Biochemist: The target is a zinc finger DksA/TraR C4-type domain-containing protein from Ornithinimicrobium.

Its sequence is: MQDQARRQLAARETQIRAQMEALLAPDAELTTAALARCLGESEAIIVEQQTAGTAHTALQEELEQVQRAQQRMAQGRYGVCEVCGTAIPEDRLEVRPWSTRCVQHG

The starting minibinder is: SNADIIREAKRKVIEKLEKELKGEVYFIVNLMIDPAEEEGEPPLLVISIMLLRRDKNGELVLEPNTLIRPYETEEDIDKIIEKFVSLVVN

The predicted pose of the binder on its target:
């Protein structure tokens, strides 16, 4: 159980770091046509200019959550809500191994 | 090869998302395989789907969704994709 979670957290950390590195590549791109279909032409241009920052912010936030879960695992607190101390539901941890809070406090 | 597996799986995820979201939601898909280090241990498929949406303040954000599952066969990968895409779009 905890060994599987440790592997999953490490795998996601590796993926996040690779995703963030790819955003720094000179040829990182989004297709303006796809954004225009979803948003509108003028808004798509703005989002395209900001996409690396927006994606980086989301990835950075997720990385911090993964690292927090790894830290709690090292402290022997994995799977326990950091607010109330109750067990985090197993199905929540299965979907999101970096959860540190139960449903009520998440 | 793992590269071929990733390419085909990514194509399937994108195809299903385009269909389910009706081409109306921008998304970014990333796949990675975490290889088995021991005999008998399956590799992990790591799927990341980020959806572009507006938060409660009207600001554009990319909503992250991640699923990590062991797989042994292409059929396992197909089932993982089907389940995950369903969770993301519902």
């Amino acid at each position: 159980m905890q060994d599987q979670a440790r592997r999953q957290l490490a795998a996601r950390e590796t993926q996040i770091r690779a995703q963030m590195e790819a955003l720094l590549a000179p040829d990182a791109e989004l297709t303006t046509a796809a954004l225009a279909r979803c948003l509108g032409e003028s808004e798509a241009i703005i989002v395209e200019q900001q996409t690396a920052g927006t994606a980086h912010t989301a990835l950075q936030e997720e990385l911090e959550q993964v690292q927090r879960a790894q830290q709690r695992m090292a402290q022997g607190r994995y799977g326990v809500c950091e607010v109330c101390g109750t067990a985090i539901p197993e199905d929540r941890l299965e979907v999101r191994p970096w959860s540190t809070r139960c449903v009520q406090h998440g | 090869s793992n590269a071929d597996i990733i390419r085909e799986a990514k194509r399937k995820v994108i195809e299903k998302l385009e269909k389910e979201l009706k081409g109306e939601v921008y998304f970014i898909v990333n796949l990675m395989i975490d290889p088995a280090e021991e005999e008998g241990e399956p590799p992990l498929l790591v799927i990341s789907i980020m959806l572009l949406r507006r938060d409660k303040n009207g600001e554009l954000v990319l909503e992250p969704n991640t699923l990590i599952r062991p797989y042994e066969t292409e059929e396992d990968i197909d089932k993982i994709i089907e389940k995950f895409v369903s969770l993301v779009v519902n």

All structures and binding effects here are predictions rather than measurements. For the first round, how would you characterise the binder mutations L44→V, L60→V and L62→S?

Structural biologist: Unfavourable: predicted binding suffers, so the starting sequence remains the working design. L44 on strand 2 rests against target R7 and Q8, while on strand 3, L60 meets target V47 and L62 meets target T54 and A55. With all three shortened, the binder has no reliable placement. Lost packing is plausible, but no single mutation can be blamed.

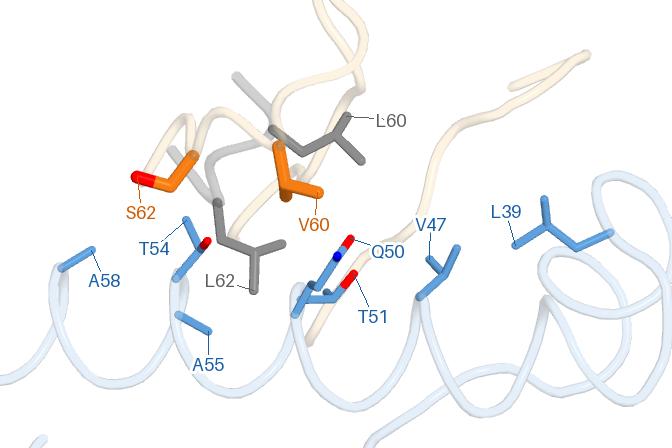
L60→V and L62→S near target V47, T54 and A55, with old side chains gray, new ones orange and target residues blue. Throughout, dashed lines are the polar contacts of just the one model drawn; the text follows the consensus of the predictions, so the two can differ.

Biochemist: True or false: the L62→V variant and the working design bind about equally?

Structural biologist: False; it is predicted to bind far better, and becomes the working design. Valine keeps target T54 and trades A55 for A58. Elsewhere, binder Y26 gains target V47 as binder L60 loses it, binder L52 reaches target T51, and binder R54 exchanges its salt bridge to target E43 for a hydrogen bond to Q50. The benefit may come from this wider resettling more than from valine's own contacts.

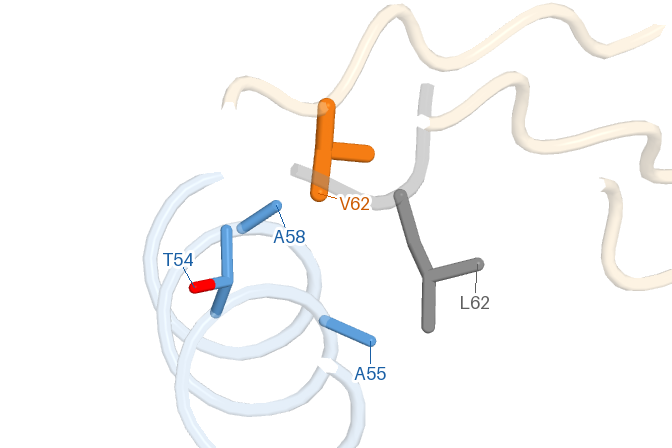
L62→V beside target T54, A55 and A58.

Biochemist: Would N30→Q make it bind any differently?

Structural biologist: Yes, far more weakly in the prediction, so it is dropped. N30 on strand 1 hydrogen-bonds to target Q15 and lies against Q15 and Q19. The longer glutamine keeps the backbone bond to Q15, but its side chain engages only Q19. Loosening the hold on Q15, with no neighbour taking over, may be the cost.

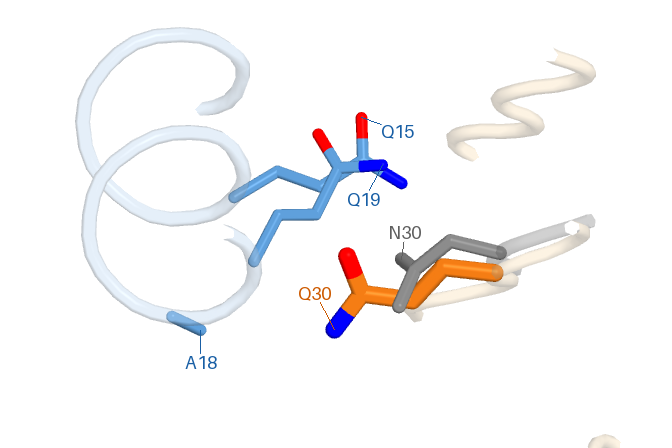
N30→Q beside target Q15, A18 and Q19.

Biochemist: Rate N2→D, Y26→I and P35→V together: helps, hurts or neutral?

Structural biologist: Helps predicted binding, and all three are kept. Position 2, in helix 1, has no stable contact either way. Loop residue Y26 lies against target L35, L39 and V47, whereas isoleucine only grazes L35 and C38. On strand 1, V35 loses proline's backbone bond to target R7. The binder also shifts: its V29 reaches target T51, its N30 moves its bonding from target Q15 to Q19, and its M32 gains a backbone bond to Q15. The mutated sites themselves don't explain the gain.

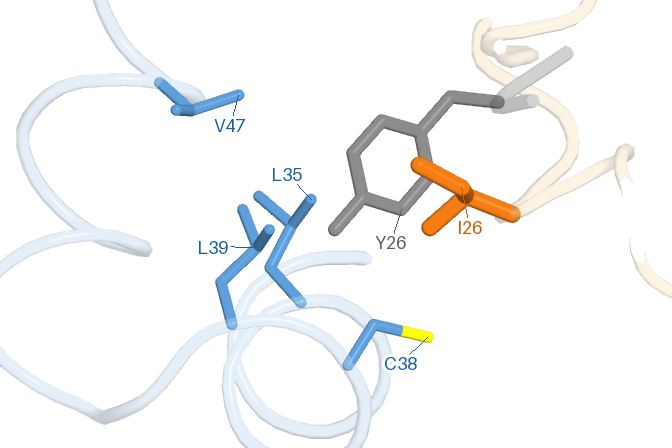
Y26→I near target L35, C38, L39 and V47.

Biochemist: What is the effect of F27→W, L60→I and T66→N?

Structural biologist: Neutral: predicted binding is about the same, and none is kept. On strand 1, W27 meets target A34 instead of T31 and L35. On strand 3, I60 still touches target V47, while N66 keeps target W98 and hydrogen-bonds to R12 instead of packing against it. Binder A36 adds a backbone bond to target R7. The exchanges seem to balance.

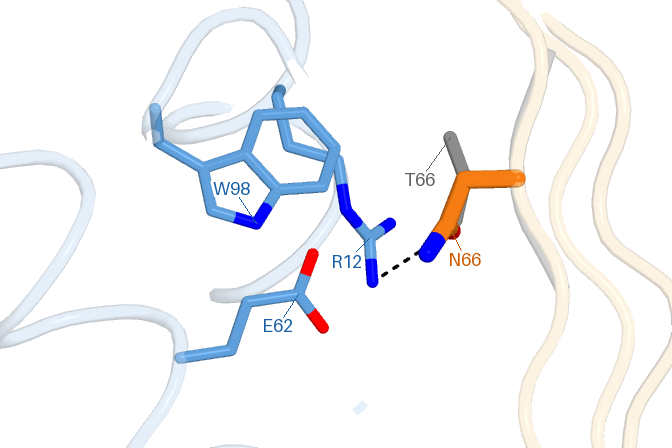
T66→N among target R12, E62 and W98.

Biochemist: Suppose I claim that D34→M binds about as well as the working design. True or false?

Structural biologist: False; modelled binding is worse, so aspartate stays. D34 on strand 1 hydrogen-bonds to target Q15, whereas methionine only leans on it. Binder M32 and V46 also lose their backbone bonds to Q15. Those losses apparently outweigh a new bond from binder T66 to target R12.

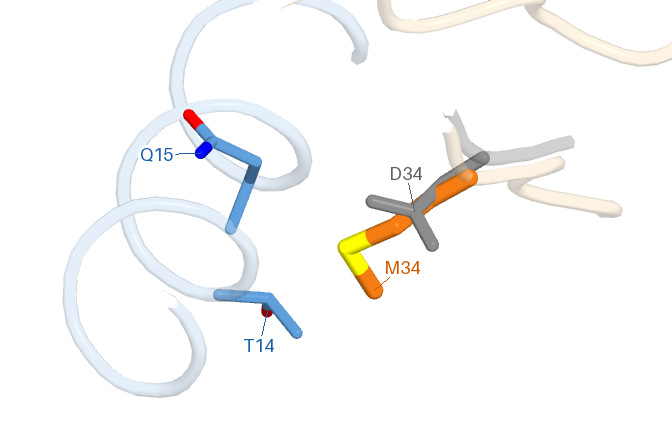
D34→M beside target T14 and Q15.

Biochemist: Would I26→Y, D34→V and V62→L change binding?

Structural biologist: Yes, it is expected to be far weaker, and the set is discarded. Beforehand, I26 grazes target L35 and C38, D34 bonds to target Q15, and V62 touches target T54 and A55. Afterwards, no dependable complex emerges. Valine cannot make aspartate's side-chain hydrogen bond, but the two reversions might also suit the shifted binder poorly.

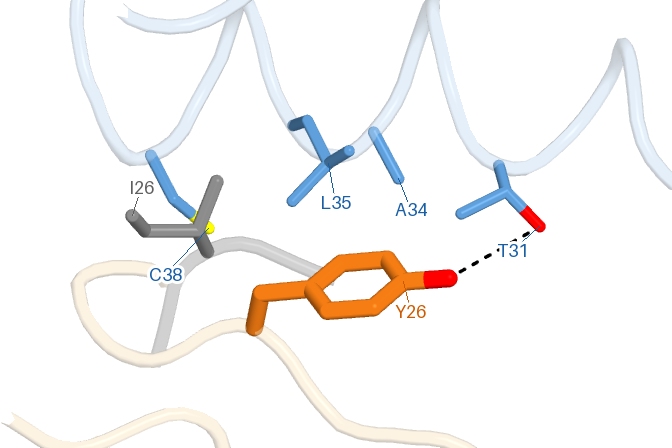
I26→Y near target T31, A34, L35 and C38.

Biochemist: Do S48→W, M50→L and T66→Q help, hurt or neither?

Structural biologist: They hurt predicted binding badly and are dropped. On strand 2, S48 hydrogen-bonds to target R12 and Q15, and M50 sits against target A55 and L59. Binder T66 touches target R12 and W98. The variant's placement is uncertain. Tryptophan could crowd the small serine's polar site, though that mutation isn't isolated.

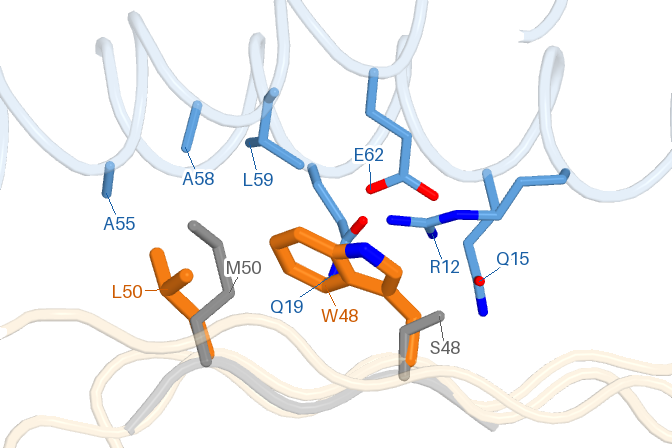
S48→W and M50→L laid onto the earlier design's pose, near target R12, Q15, A55 and L59.

Biochemist: How would you characterise L44→M?

Structural biologist: Neutral: computed binding is essentially unaltered, so leucine stays. Methionine covers the same target residues, R7 and Q8, and binder A36 gains a backbone bond to R7. Either hydrophobic side chain seems long enough to lie along the carbon stems of these polar residues.

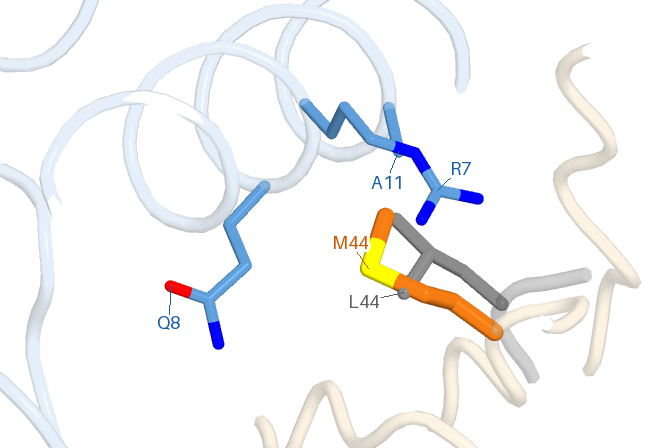
L44→M beside target R7, Q8 and A11.

Biochemist: True or false: combining N30→Q, M32→N and D34→M leaves binding about equal?

Structural biologist: False; predicted binding is better, and this becomes the working design. Along strand 1, Q30 keeps a hydrogen bond to target Q19 and adds packing and a bond to its backbone. N32 gives up target A18 but adds a side-chain bond to Q15. M34 trades its Q15 bond for packing against target T14 and Q15, and binder F27 gains target A34.

N30→Q and D34→M each lowered predicted binding alone, in earlier backgrounds. Perhaps N32 supplies the bond to target Q15 that each removed, freeing its neighbours for other contacts.

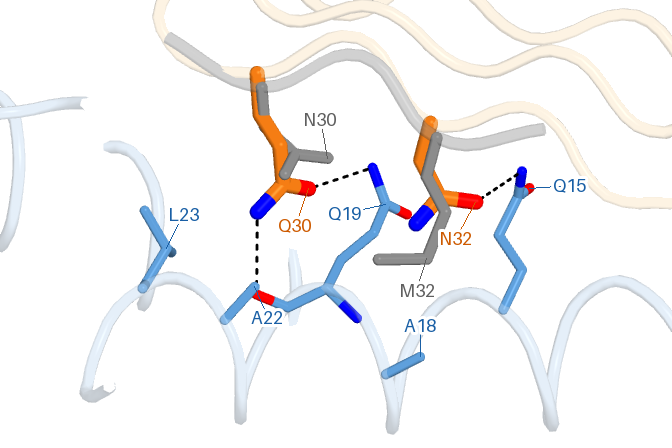
M32→N and N30→Q near target Q15, A18, Q19 and A22.

Biochemist: Would V62→L, P64→G, N65→Q and L67→Y make any difference?

Structural biologist: Yes, stronger binding is predicted, and all four strand 3 mutations carry forward. L62 keeps target T54 and A55, leaving T51 to binder L52. G64, like the proline, has no lasting contact, and Q65 just brushes target V95. Y67 packs against and hydrogen-bonds to target E94, where leucine had no stable partner, although binder R69 loses its bond to that residue's backbone. Binder V29 and A36 gain target L30 and R7, respectively. Tyrosine is an appealing explanation, but the credit belongs to the set.

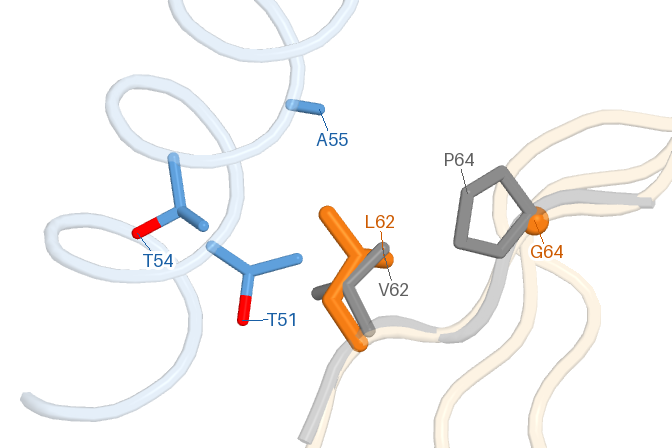
V62→L and P64→G with target T51, T54 and A55.

Biochemist: How do you rate M50→P, R54→E, L60→R and P70→R?

Structural biologist: They hurt greatly in the prediction and are rejected, with no trustworthy docking. M50, L60 and P70 normally touch target A55 and L59, V47, and Q4, respectively, while R54 pairs with target E43. Proline could disrupt strand 2, glutamate could repel E43, and arginine puts charge at a hydrophobic contact. Any might contribute.

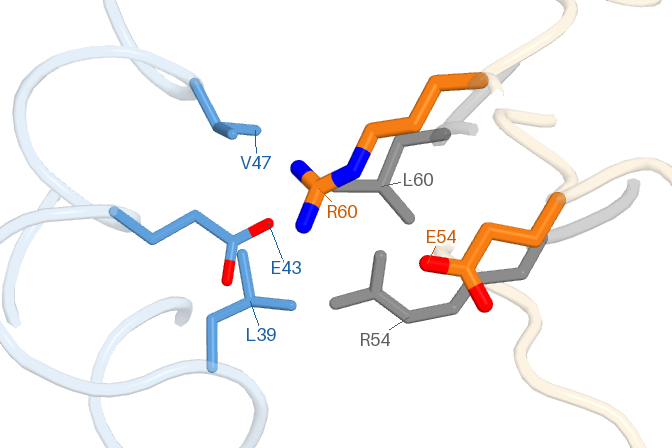
L60→R and R54→E laid onto the earlier design's pose, near target L39, E43 and V47.

Biochemist: Characterise the effect of E38→Y, I47→L and I68→R.

Structural biologist: Strongly unfavourable for predicted binding, so nothing is kept. Loop residue E38 forms salt bridges with target R6 and R7, I47 on strand 2 skims target Q15, and I68 on strand 3 lies against target Q8 and R12. The variant cannot be placed reliably. Removing a negative charge and adding a positive one probably suits this arginine-rich helix poorly.

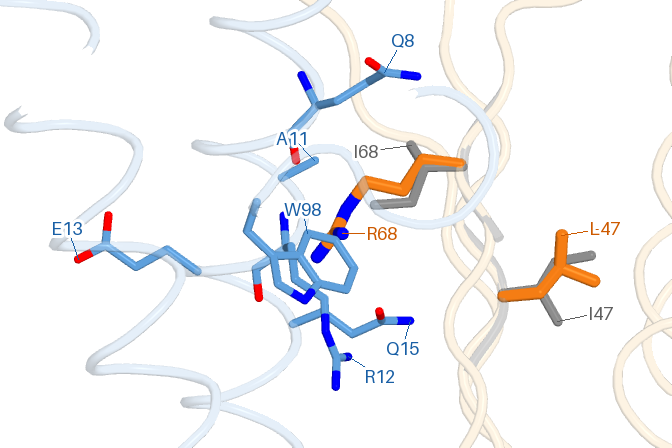
I68→R and I47→L laid onto the earlier design's pose, near target Q8, R12 and Q15.

Biochemist: Claim: a variant with L44→G, Y67→W and L87→I binds about as well as the working design. True or false?

Structural biologist: False; it is predicted to bind far worse and is dropped. Its position on the target is unresolved. Glycine removes the side chain covering target R7 and Q8, and tryptophan lacks tyrosine's hydroxyl for bonding to target E94. L87, in helix 2, normally meets target V95. This round cannot separate their effects.

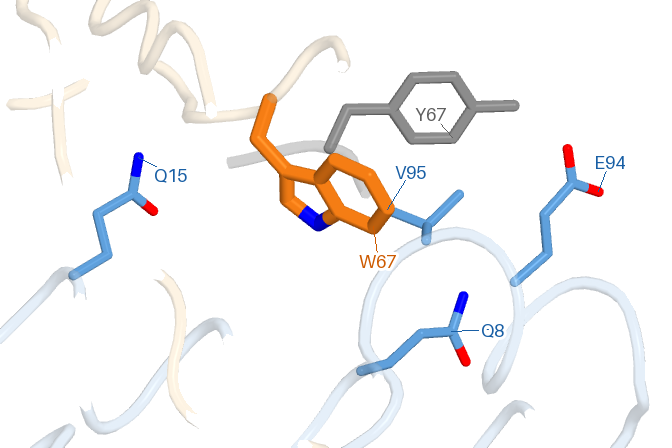
Y67→W laid onto the earlier design's pose, with target E94 and V95.

Biochemist: Would E41→K, L52→A and L62→K alter binding?

Structural biologist: Yes, modelled binding weakens, and the working design stands. In the loop, K41 turns a like-charge encounter with target D3 into a salt bridge, but sits near positive target R6. On strand 2, A52 loses target T51 and scarcely reaches V47. K62 meets target T51 and T54 instead of T54 and A55. Binder F27 moves from target L30 and A34 to V47, and binder V29 also loses L30. Reduced hydrophobic packing may outweigh the new salt bridge.

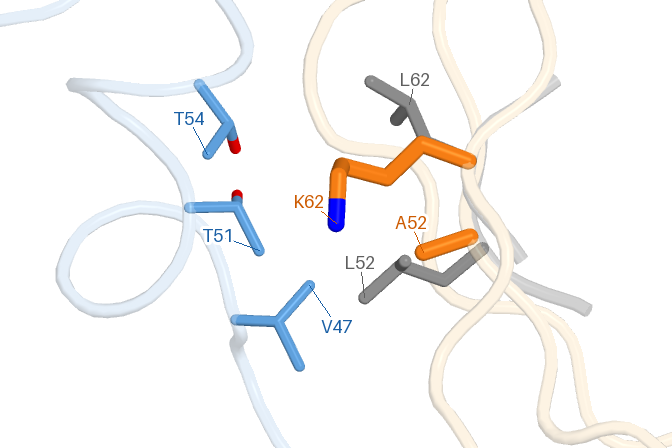
L62→K and L52→A near target V47, T51 and T54, with the old binder laid onto the new pose.

Biochemist: Rate I28→L, E38→M, Y67→F and I68→V: helps, hurts or neutral?

Structural biologist: Hurts, by a large predicted margin, so none carries forward. Position 28 on strand 1 loses its faint touch on target E29. M38 still lies against target R7 but cannot form the salt bridges to R6 and R7, and F67 lets go of target E94. V68 keeps target Q8 and swaps R12 for W98. Binder F27 and V29 again leave target L30. The lost polar contacts are plausible causes, though not isolated.

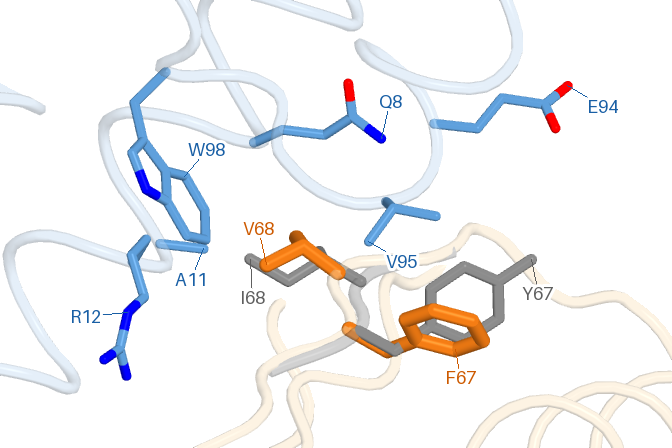
I68→V and Y67→F near target Q8, R12, E94 and W98.

Biochemist: What is the effect of L87→I alone?

Structural biologist: Neutral: expected binding is about the same, and leucine stays. Both isomers rest against target V95, and binder E41 gains a salt bridge to target R7. This suggests that L44→G, Y67→W or both drove the loss when they accompanied it.

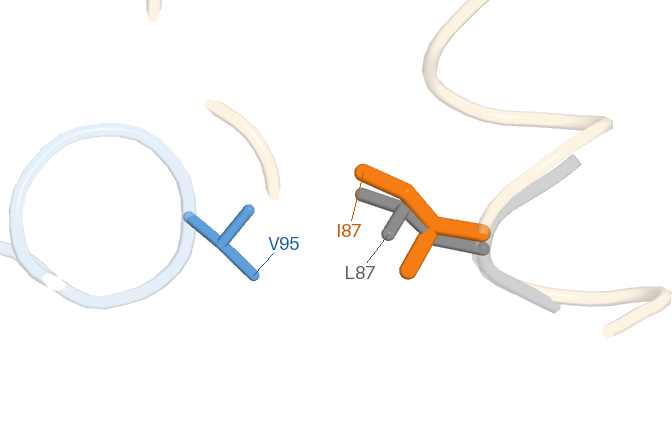
L87→I beside target V95.

Biochemist: True or false: V46→Q leaves binding about equal?

Structural biologist: False; computed binding is far worse, so valine stays. V46 on strand 2 nestles against target Q15 and makes a backbone hydrogen bond to it. With glutamine, no convincing bound arrangement appears. A longer, polar side chain may not fit so close to the helix, and it also favors a strand less than valine does.

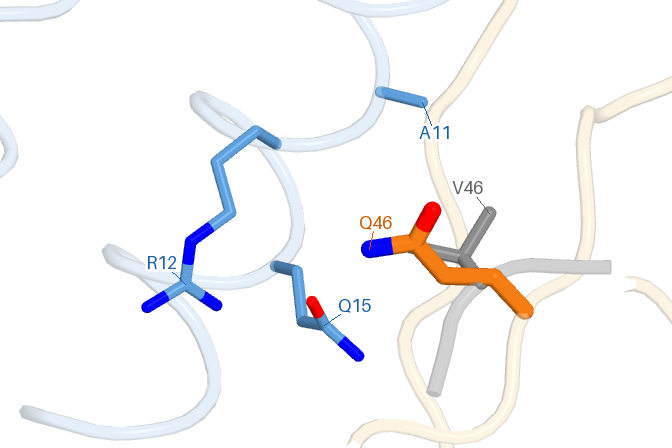
V46→Q laid onto the earlier design's pose, near target A11, R12 and Q15.

Biochemist: Would Q30→N, V46→I and Y67→L make it bind differently?

Structural biologist: Yes, more weakly by prediction, and they are set aside. N30 retains a hydrogen bond to target Q19 but loses the packing and the bond to its backbone. I46 keeps target Q15 and adds A11. L67 loses target E94, and binder L87 loses target V95. New polar contacts from binder E41 and R69 apparently don't compensate.

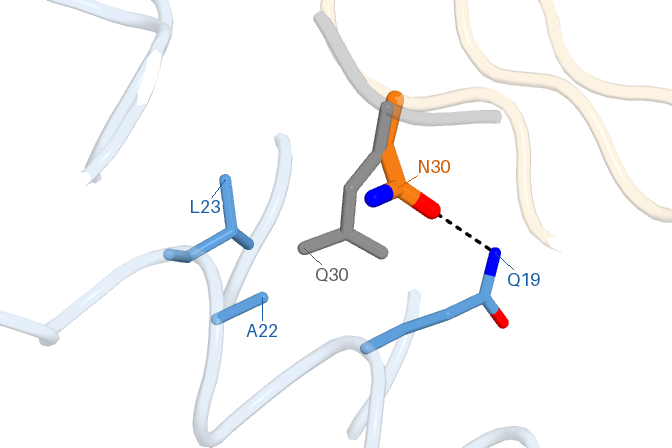
Q30→N beside target Q19, A22 and L23.

Biochemist: Which design is best overall?

Structural biologist: The one from round eleven, predicted to bind far better than the start. It carries N2→D, Y26→I, N30→Q, M32→N, D34→M, P35→V, P64→G, N65→Q and L67→Y, with position 62 back at leucine.

Its sequence is: SDADIIREAKRKVIEKLEKELKGEVIFIVQLNIMVAEEEGEPPLLVISIMLLRRDKNGELVLEGQTYIRPYETEEDIDKIIEKFVSLVVN

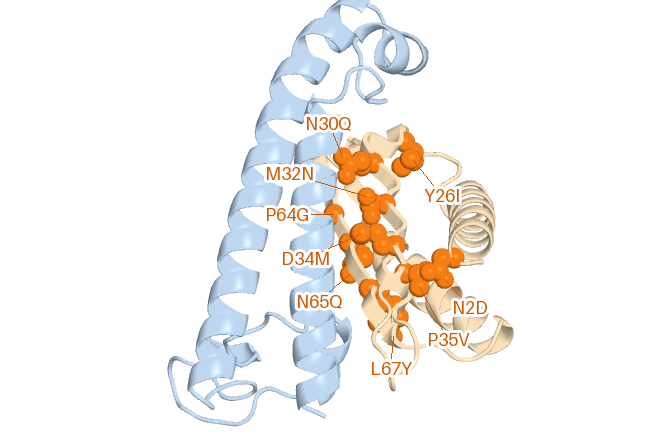
The final complex, with the target pale blue, the binder pale orange and side chains that differ from the start as orange spheres.

Biochemist: So what does this target want from a binder?

Structural biologist: The predictions favor hydrogen bonds to target Q15 and Q19, supplied by amides at binder positions 30 and 32 in combination with M34. Nearby they favor a small polar residue at 48, compact hydrophobic valine at 46, and leucine or methionine at 44. The preferred design also matches binder E38 to target R6 and R7, binder R54 to target E43, and binder Y67 to target E94, though those were changed only in groups.

Binder F27, M50, L52, L60, L62, I68 and L87 provide hydrophobic packing. Isoleucine serves equally at 87, while the choice of valine or leucine at 62 appears to depend on its surroundings. The predictions argue against glutamine at 46 and against removing a bond to target Q15 without a replacement. More tentatively, they discourage shrinking several packing residues at once, putting charges in their places, or introducing proline or great bulk into strand 2.